Researcher: The target is a copper chaperone, or possibly one domain of it, and the binder is a nanobody. What kind of site does it face?

Modeller: A surface that includes a helix bearing glutamates and a histidine, with strands and loops nearby. Every structure and every change in binding here comes from computation, not measurement.

Researcher: Numbering is sequential along each chain, with no antibody scheme.

The target sequence is: MPTITTLGVPGMTCSHCVSSVTEELEHVEGVERISVELRNGGVSEVTILSHEPLDEAALRAAVTEAGYETETVDVDAEGLATQSKEQHQQREEFYRDGEA

The starting nanobody is: EVQLVESGGGVVQPGGSLRLSCAASGFTISDHLMYWYRQAAGIERELIASILTKGRPYYVKSVKGRFTISRDNSENTMYLQMNSLRAEDTGLYYCAKREDGVYYGEIVIVRLEFYWGQGTLVTVSS

Modelled complex:
């Protein structure tokens, strides 16, 4: 069952910020896919797909290594398998230009 | 445009060494996370090493301690030094770079597709 972990990361303002965070997160054991909704001036959402629940401490450490803080962590495991299918369709439409 | 050209593959005996090169053009290699992947016959490509933008290396367990990733920013080239080679290291070796992210108003769509080189063949045979 896929797990979706959403991190709230304040302070990201540009593509270099996003790259710094995603580069570190990509190497946390179990991480399969990363998407970012950058909210300049607010708390950006980093969405991580994995087969199993991830080590939250490892996720926070990766964000810290990139130079940022993790404000929130929301984990949606088993119950999201059906909802995750619907979210992927919505997110794919929302991200269509980056999908190309 | 983005191009990646691998070289340095060849035939080597077990225990031997090879150094692979990945010459990059169309972008500055030190500005990006760079990867080495390999593909044995009949198997999906597997990540073996990467070097982060800030220069921190990452290795999968099967190559850690034997392989070293590095880059020469003045030559816009990444390297993979492979020591203590084993038969299971045989395969086609690729370097790779992800596409840049795309801005869309206040939302960044982060694209994770790869640019690949053509690969360089490494054969470890006794």
């Amino acid at each position: 069952m896929p797990t979706i972990t959403t991190l709230g990361v304040p302070g990201m303002t540009c593509s270099h910020c996003v790259s710094s965070v995603t580069e570190e997160l990509e190497h946390v054991e179990g991480v399969e896919r990363i998407s970012v909704e950058l909210r300049n001036g607010g708390v950006s959402e980093v969405t991580i797909l994995s087969h199993e629940p991830l080590d939250e401490a490892a996720l926070r450490a990766a964000v810290t290594e990139a130079g940022y803080e993790t404000e929130t962590v929301d984990v949606d495991a088993e119950g999201l398998a059906t909802q995750s299918k619907e979210q992927h369709q919505q997110r794919e439409e929302f991200y269509r230009d980056g999908e190309a | 445009e983005v191009q990646l050209v691998e070289s340095g593959g060849g035939v080597v005996q077990p225990g031997g060494s090879l150094r692979l090169s990945c010459a990059a053009s169309g972008f500055t290699i030190s500005d990006h996370l760079m990867y080495w992947y390999r593909q044995a016959a009949g198997i999906e490509r597997e990540l073996i090493a990467s070097i982060l933008t800030k220069g921190r290396p990452y290795y999968v367990k099967s190559v850690k301690g034997r392989f070293t990733i590095s880059r020469d920013n003045s030559e816009n080239t990444m390297y993979l030094q492979m020591n203590s080679l084993r038969a299971e290291d045989t395969g086609l070796y690729y370097c790779a770079k992800r596409e840049d992210g795309v801005y869309y108003g206040e939302i960044v769509i982060v694209r994770l597709e790869f640019y690949w080189g053509q690969g360089t063949l490494v054969t470890v045979s006794s």

What does V110Y in the binder's CDR3 loop do?

Modeller: Computed binding stays about level. Val110 has no steady contact with the target, while tyrosine reaches the target's Thr22. The added contact brings no evident benefit, so the starting sequence remains the working design.

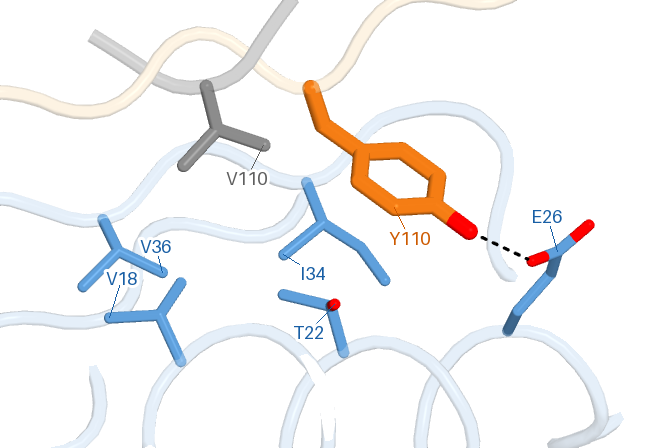
V110Y near target Thr22, Glu26 and Ile34, with the old side chain in gray, the new one in orange and target residues in blue. These views use one predicted model apiece and draw its polar contacts as dashes; the description keeps to bonds found in a majority of the models.

Researcher: And R56Y, in CDR2?

Modeller: That design scores below the working design. The binder's Arg56 forms a salt bridge with the target's Glu24, and with tyrosine there is no reliable model of the complex. A neutral ring probably cannot replace a positive charge beside this acidic helix.

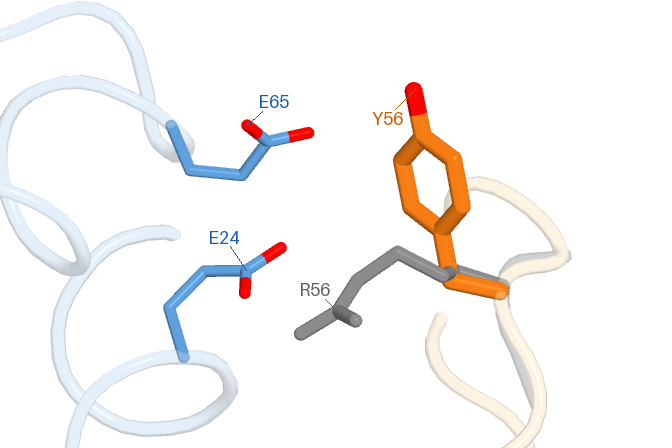
R56Y laid onto the earlier design's pose, with target Glu24 and Glu65.

Researcher: How does Y58S, also in CDR2, fare?

Modeller: Computed binding goes down. The binder's Tyr58 rests against the target's His27, whereas the serine design cannot be placed with confidence. Serine keeps a hydroxyl but lacks the ring, so lost packing is a likely cause.

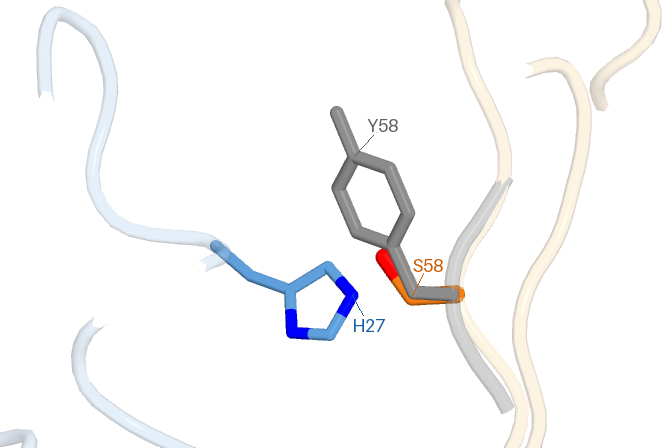
Y58S overlaid on the earlier pose, beside target His27.

Researcher: What about Y103Q and I107M together in CDR3?

Modeller: The pair underperforms in silico. In the working design, Tyr103 only grazes the target's Ser15, and Ile107 lies against the target's Phe94. The new contacts are uncertain. Flexible methionine may suit that aromatic neighbour less well than branched isoleucine, but either mutation could be responsible.

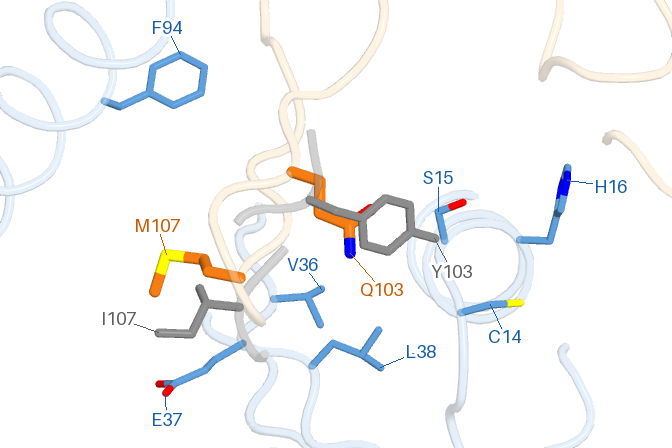
Y103Q and I107M, with target residues including Ser15, Glu37 and Phe94.

Researcher: What happens with L52R in CDR2?

Modeller: It is expected to be a weaker binder. The binder's Leu52 nestles against the target's Glu23 and Glu24, and the arginine design has no dependable pose. A positive charge might seem suited to those neighbours, but glutamates also have nonpolar stems, which a compact leucine may cover better.

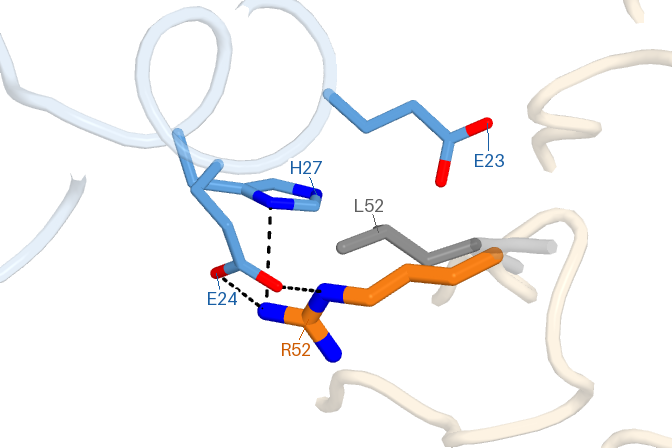
L52R with target Glu23, Glu24 and His27.

Researcher: And T53V, next door?

Modeller: This one scores below the working design. The binder's Thr53 hydrogen-bonds to the target's Glu23 through both its backbone and its side chain. Where valine would sit is unclear. It has nearly the same shape with a methyl replacing the hydroxyl, which suggests that the side-chain bond matters.

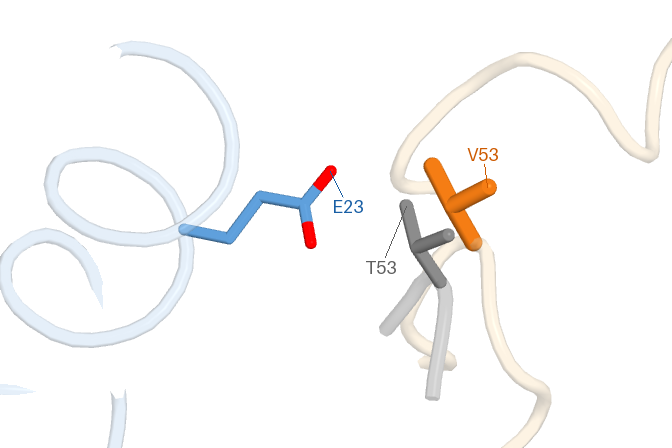
T53V beside target Glu23.

Researcher: Suppose S50F in CDR2 is combined with R98G in CDR3.

Modeller: Computed binding goes down. The binder's Ser50 hydrogen-bonds to the target's His27, and its Arg98 makes a salt bridge with the target's Glu26. The mutated design yields no trustworthy arrangement. Phenylalanine adds bulk without a hydroxyl and glycine removes the charge, so both are plausible causes.

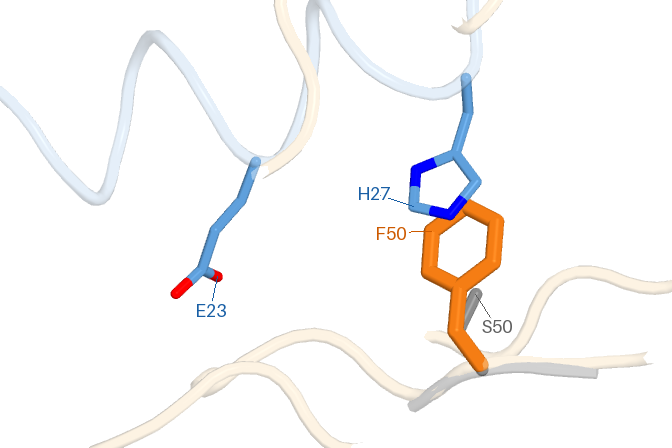
S50F laid onto the earlier pose, with target Glu23 and His27.

Researcher: How about Y58N with I109M in CDR3?

Modeller: That design underperforms the working design in silico. Beforehand, the binder's Tyr58 and Ile109 lie against the target's His27 and Tyr95, respectively. Neither replacement can be located reliably. The result fits a need for the tyrosine ring, though the methionine's share is unknown.

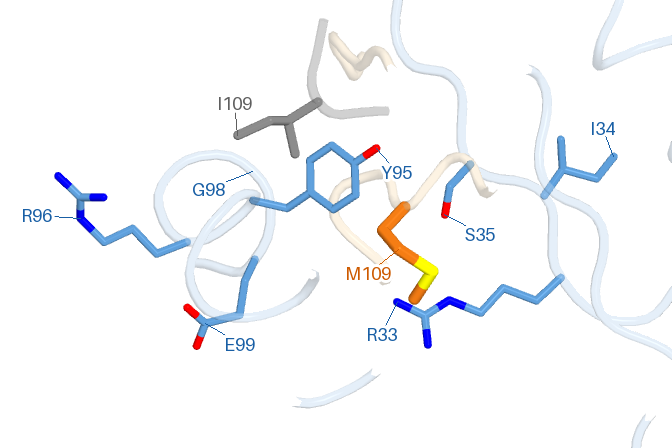
I109M overlaid on the earlier pose, with target residues including Ile34, Ser35 and Tyr95.

Researcher: And Y58H with R111I in CDR3?

Modeller: A weaker binder is expected. The mutations replace the binder's Tyr58, against target His27, and its Arg111, against target Ala100, and the resulting pose is uncertain. Histidine keeps a ring at position 58, though a smaller, more polar one. Because isoleucine arrives with it, histidine cannot be judged alone. The working design is still the starting sequence.

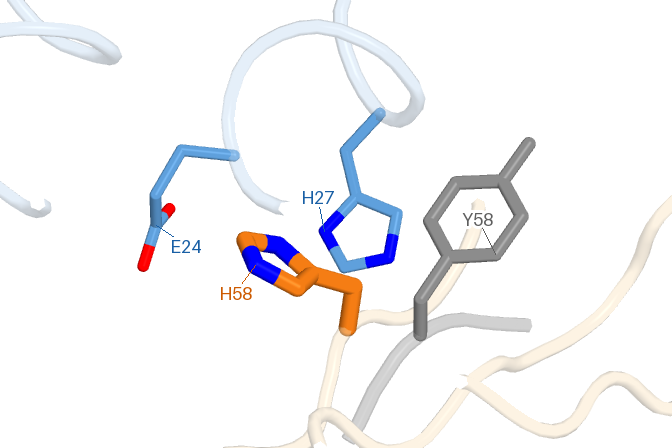
Y58H with target Glu24 and His27.

Researcher: What do E106D and V108F do together in CDR3?

Modeller: Computed binding goes up sharply, and this becomes the working design. Before, the binder's Glu106 only brushes the target's Leu38 and Arg39, and its Val108 hardly meets the target's Val36. Now Asp106 makes a backbone-to-backbone hydrogen bond with Leu38, while Phe108 makes the same kind of bond with Val36 and settles against the target's Val18. Elsewhere, the binder's Ser50 gains packing against target His27.

The larger hydrophobic side chain may anchor CDR3 so that its backbone can pair with the target's strand, although this design alone cannot divide the credit.

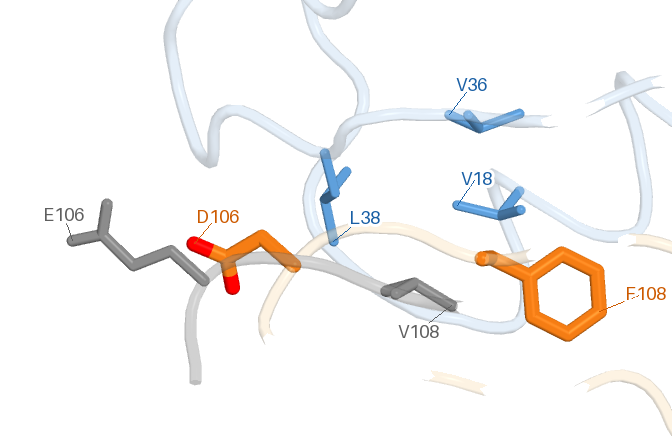
E106D and V108F with target Val18, Val36 and Leu38.

Researcher: What if F108V is made, leaving Asp106 in place?

Modeller: It scores far below the working design. Phe108 supplies packing against target Val18 and the backbone bond to target Val36, and with valine the complex is no longer modelled confidently. This isolates the phenylalanine as important. Valine has the same backbone groups, so the ring probably helps hold them in position.

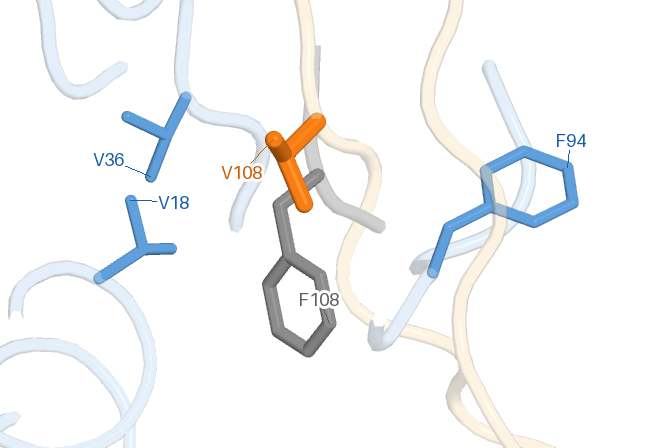
F108V with target Val18, Val36 and Phe94.

Researcher: What about S50L on its own?

Modeller: Computed binding goes down steeply. The binder's Ser50 both hydrogen-bonds to the target's His27 and fits against it, while the leucine design has no clear placement. Leucine's side chain cannot make that bond and may be too large for the space.

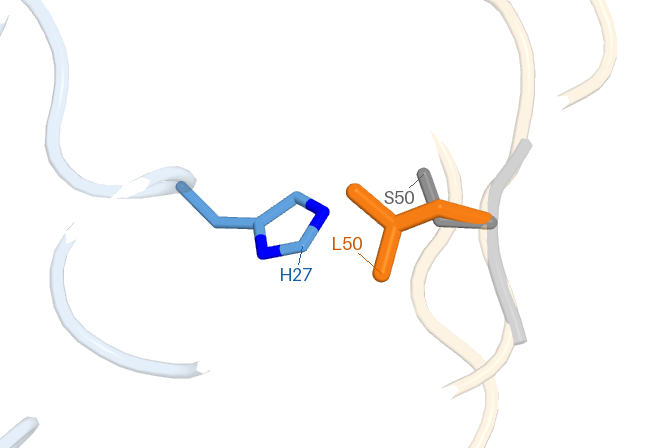
S50L laid onto the earlier pose, beside target His27.

Researcher: How does Y58Q compare?

Modeller: It is expected to be a much weaker binder. The tyrosine ring that meets the target's His27 is gone, and no convincing pose emerges. Glutamine is longer than serine or asparagine, but a flexible amide seems a poor substitute for a broad aromatic face.

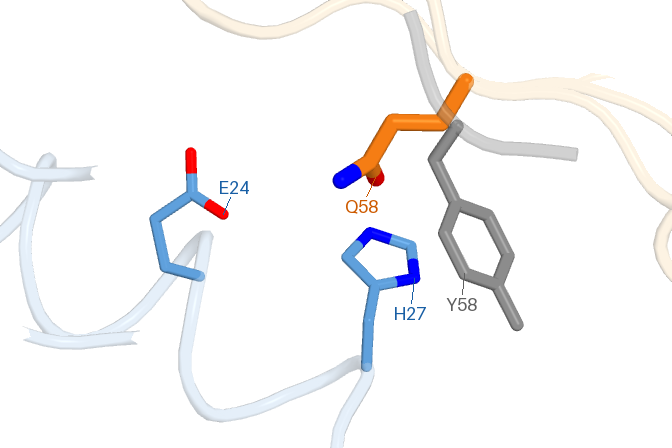
Y58Q with target Glu24 and His27.

Researcher: And L112N in CDR3?

Modeller: It outperforms the working design in silico and is carried forward. Leu112 lies against the target's Arg33, whereas Asn112 lies against the target's Glu99. A small polar amide may suit these charged surroundings better than leucine, though the exchange of contacts does not itself explain the gain.

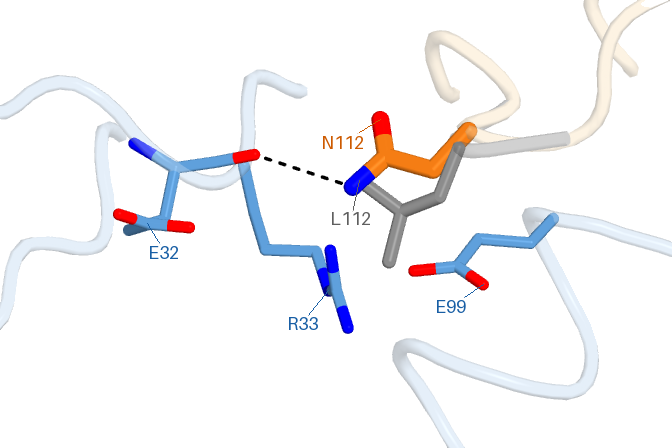
L112N with target Glu32, Arg33 and Glu99.

Researcher: What does S50K do?

Modeller: That design scores far below the working design. Serine's hydrogen bond and close fit with the target's His27 give way to an unresolved pose. Although the target helix is acidic, the partner here is histidine, and a long, charged lysine probably crowds it.

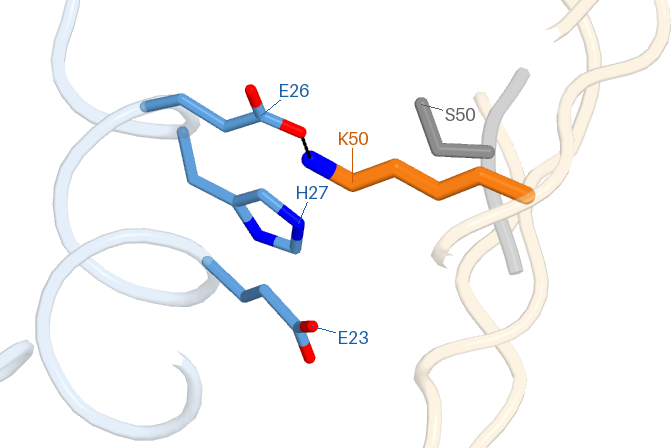
S50K with target Glu23, Glu26 and His27.

Researcher: And Y58T?

Modeller: It underperforms by a wide margin in silico. Tyrosine's contact with the target's His27 has no reliable counterpart in the threonine design. As with serine, a hydroxyl without the ring appears insufficient.

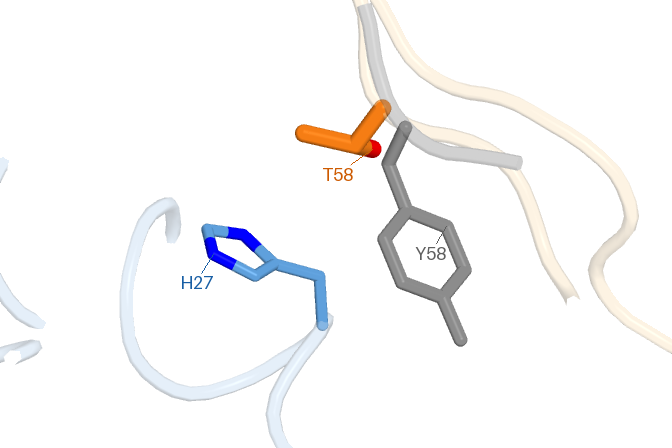
Y58T overlaid on the earlier pose, beside target His27.

Researcher: What happens with D106N in CDR3?

Modeller: Computed binding goes up, and the mutation joins the working design. Asn106 keeps the backbone-to-backbone bond that aspartate makes with the target's Leu38 and adds a side-chain hydrogen bond to that residue's backbone. The likely reason is that an amide can donate a hydrogen bond, which a charged carboxylate cannot. Shedding negative charge near the target's Glu37 may also help.

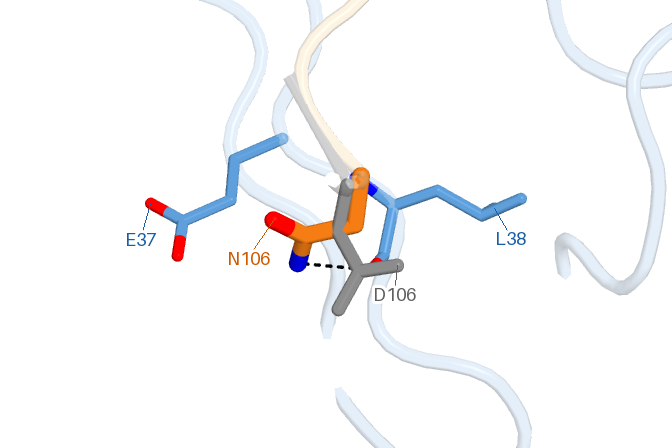
D106N with target Glu37 and Leu38.

Researcher: How does T53S in CDR2 fare?

Modeller: It scores about the same, so the working design keeps threonine. Serine preserves both the backbone and side-chain hydrogen bonds to the target's Glu23. Taken with T53V, this suggests that the hydroxyl matters and the methyl contributes little.

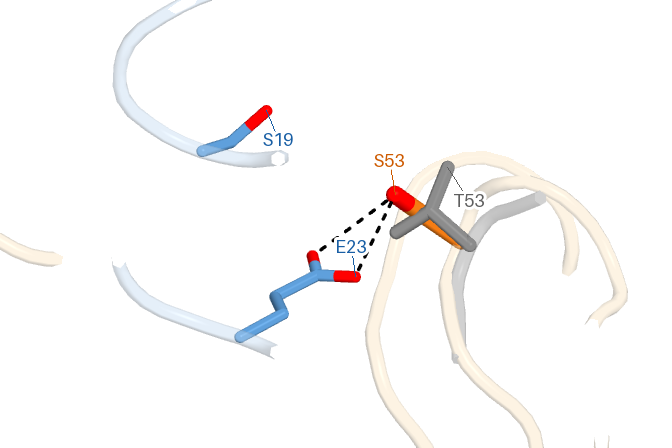
T53S with target Ser19 and Glu23.

Researcher: Which design ranks highest overall?

Modeller: The one carrying E106N, V108F and L112N relative to the start. It is expected to be a much stronger binder than the starting nanobody, and its interface is predicted with confidence.

Its sequence is: EVQLVESGGGVVQPGGSLRLSCAASGFTISDHLMYWYRQAAGIERELIASILTKGRPYYVKSVKGRFTISRDNSENTMYLQMNSLRAEDTGLYYCAKREDGVYYGNIFIVRNEFYWGQGTLVTVSS

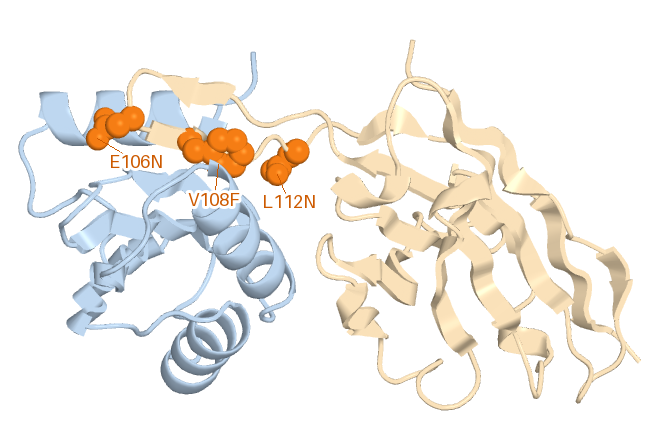
The whole final complex, with the target in pale blue, the binder in pale orange and side chains that differ from the start as orange spheres.

Researcher: What does this target want from a binder?

Modeller: Along the target's strand and adjoining loop, the predictions favor backbone pairing with CDR3. In the final model, the binder's Asn106, Phe108 and Val110 pair with the target's Leu38, Val36 and Ile34, respectively. Position 108 does best with a large hydrophobic ring against target Val18, and position 106 with a neutral hydrogen-bond donor. A small amide also suits position 112, which in this model bonds to the backbone of target Glu32 and touches target Arg33. The binder's Ile107 and Ile109 cover target Phe94, though neither is varied alone.

At the acidic helix, the predictions favor a binder with a small serine at 50 and tyrosine at 58 around target His27, leucine at 52, a hydroxyl at 53 for target Glu23, and arginine at 56 for target Glu24 and nearby Glu65. The binder's Lys54 also pairs with Glu24, its Tyr35 and Arg98 engage target Glu26, and its Leu33 rests on the helix, but their individual worth is untested.

The mutations to avoid, on these predictions, are those that put bulk at binder position 50 or arginine at 52, remove the hydroxyl at 53 or the charge at 56, or give up the aromatic ring at 58 or 108.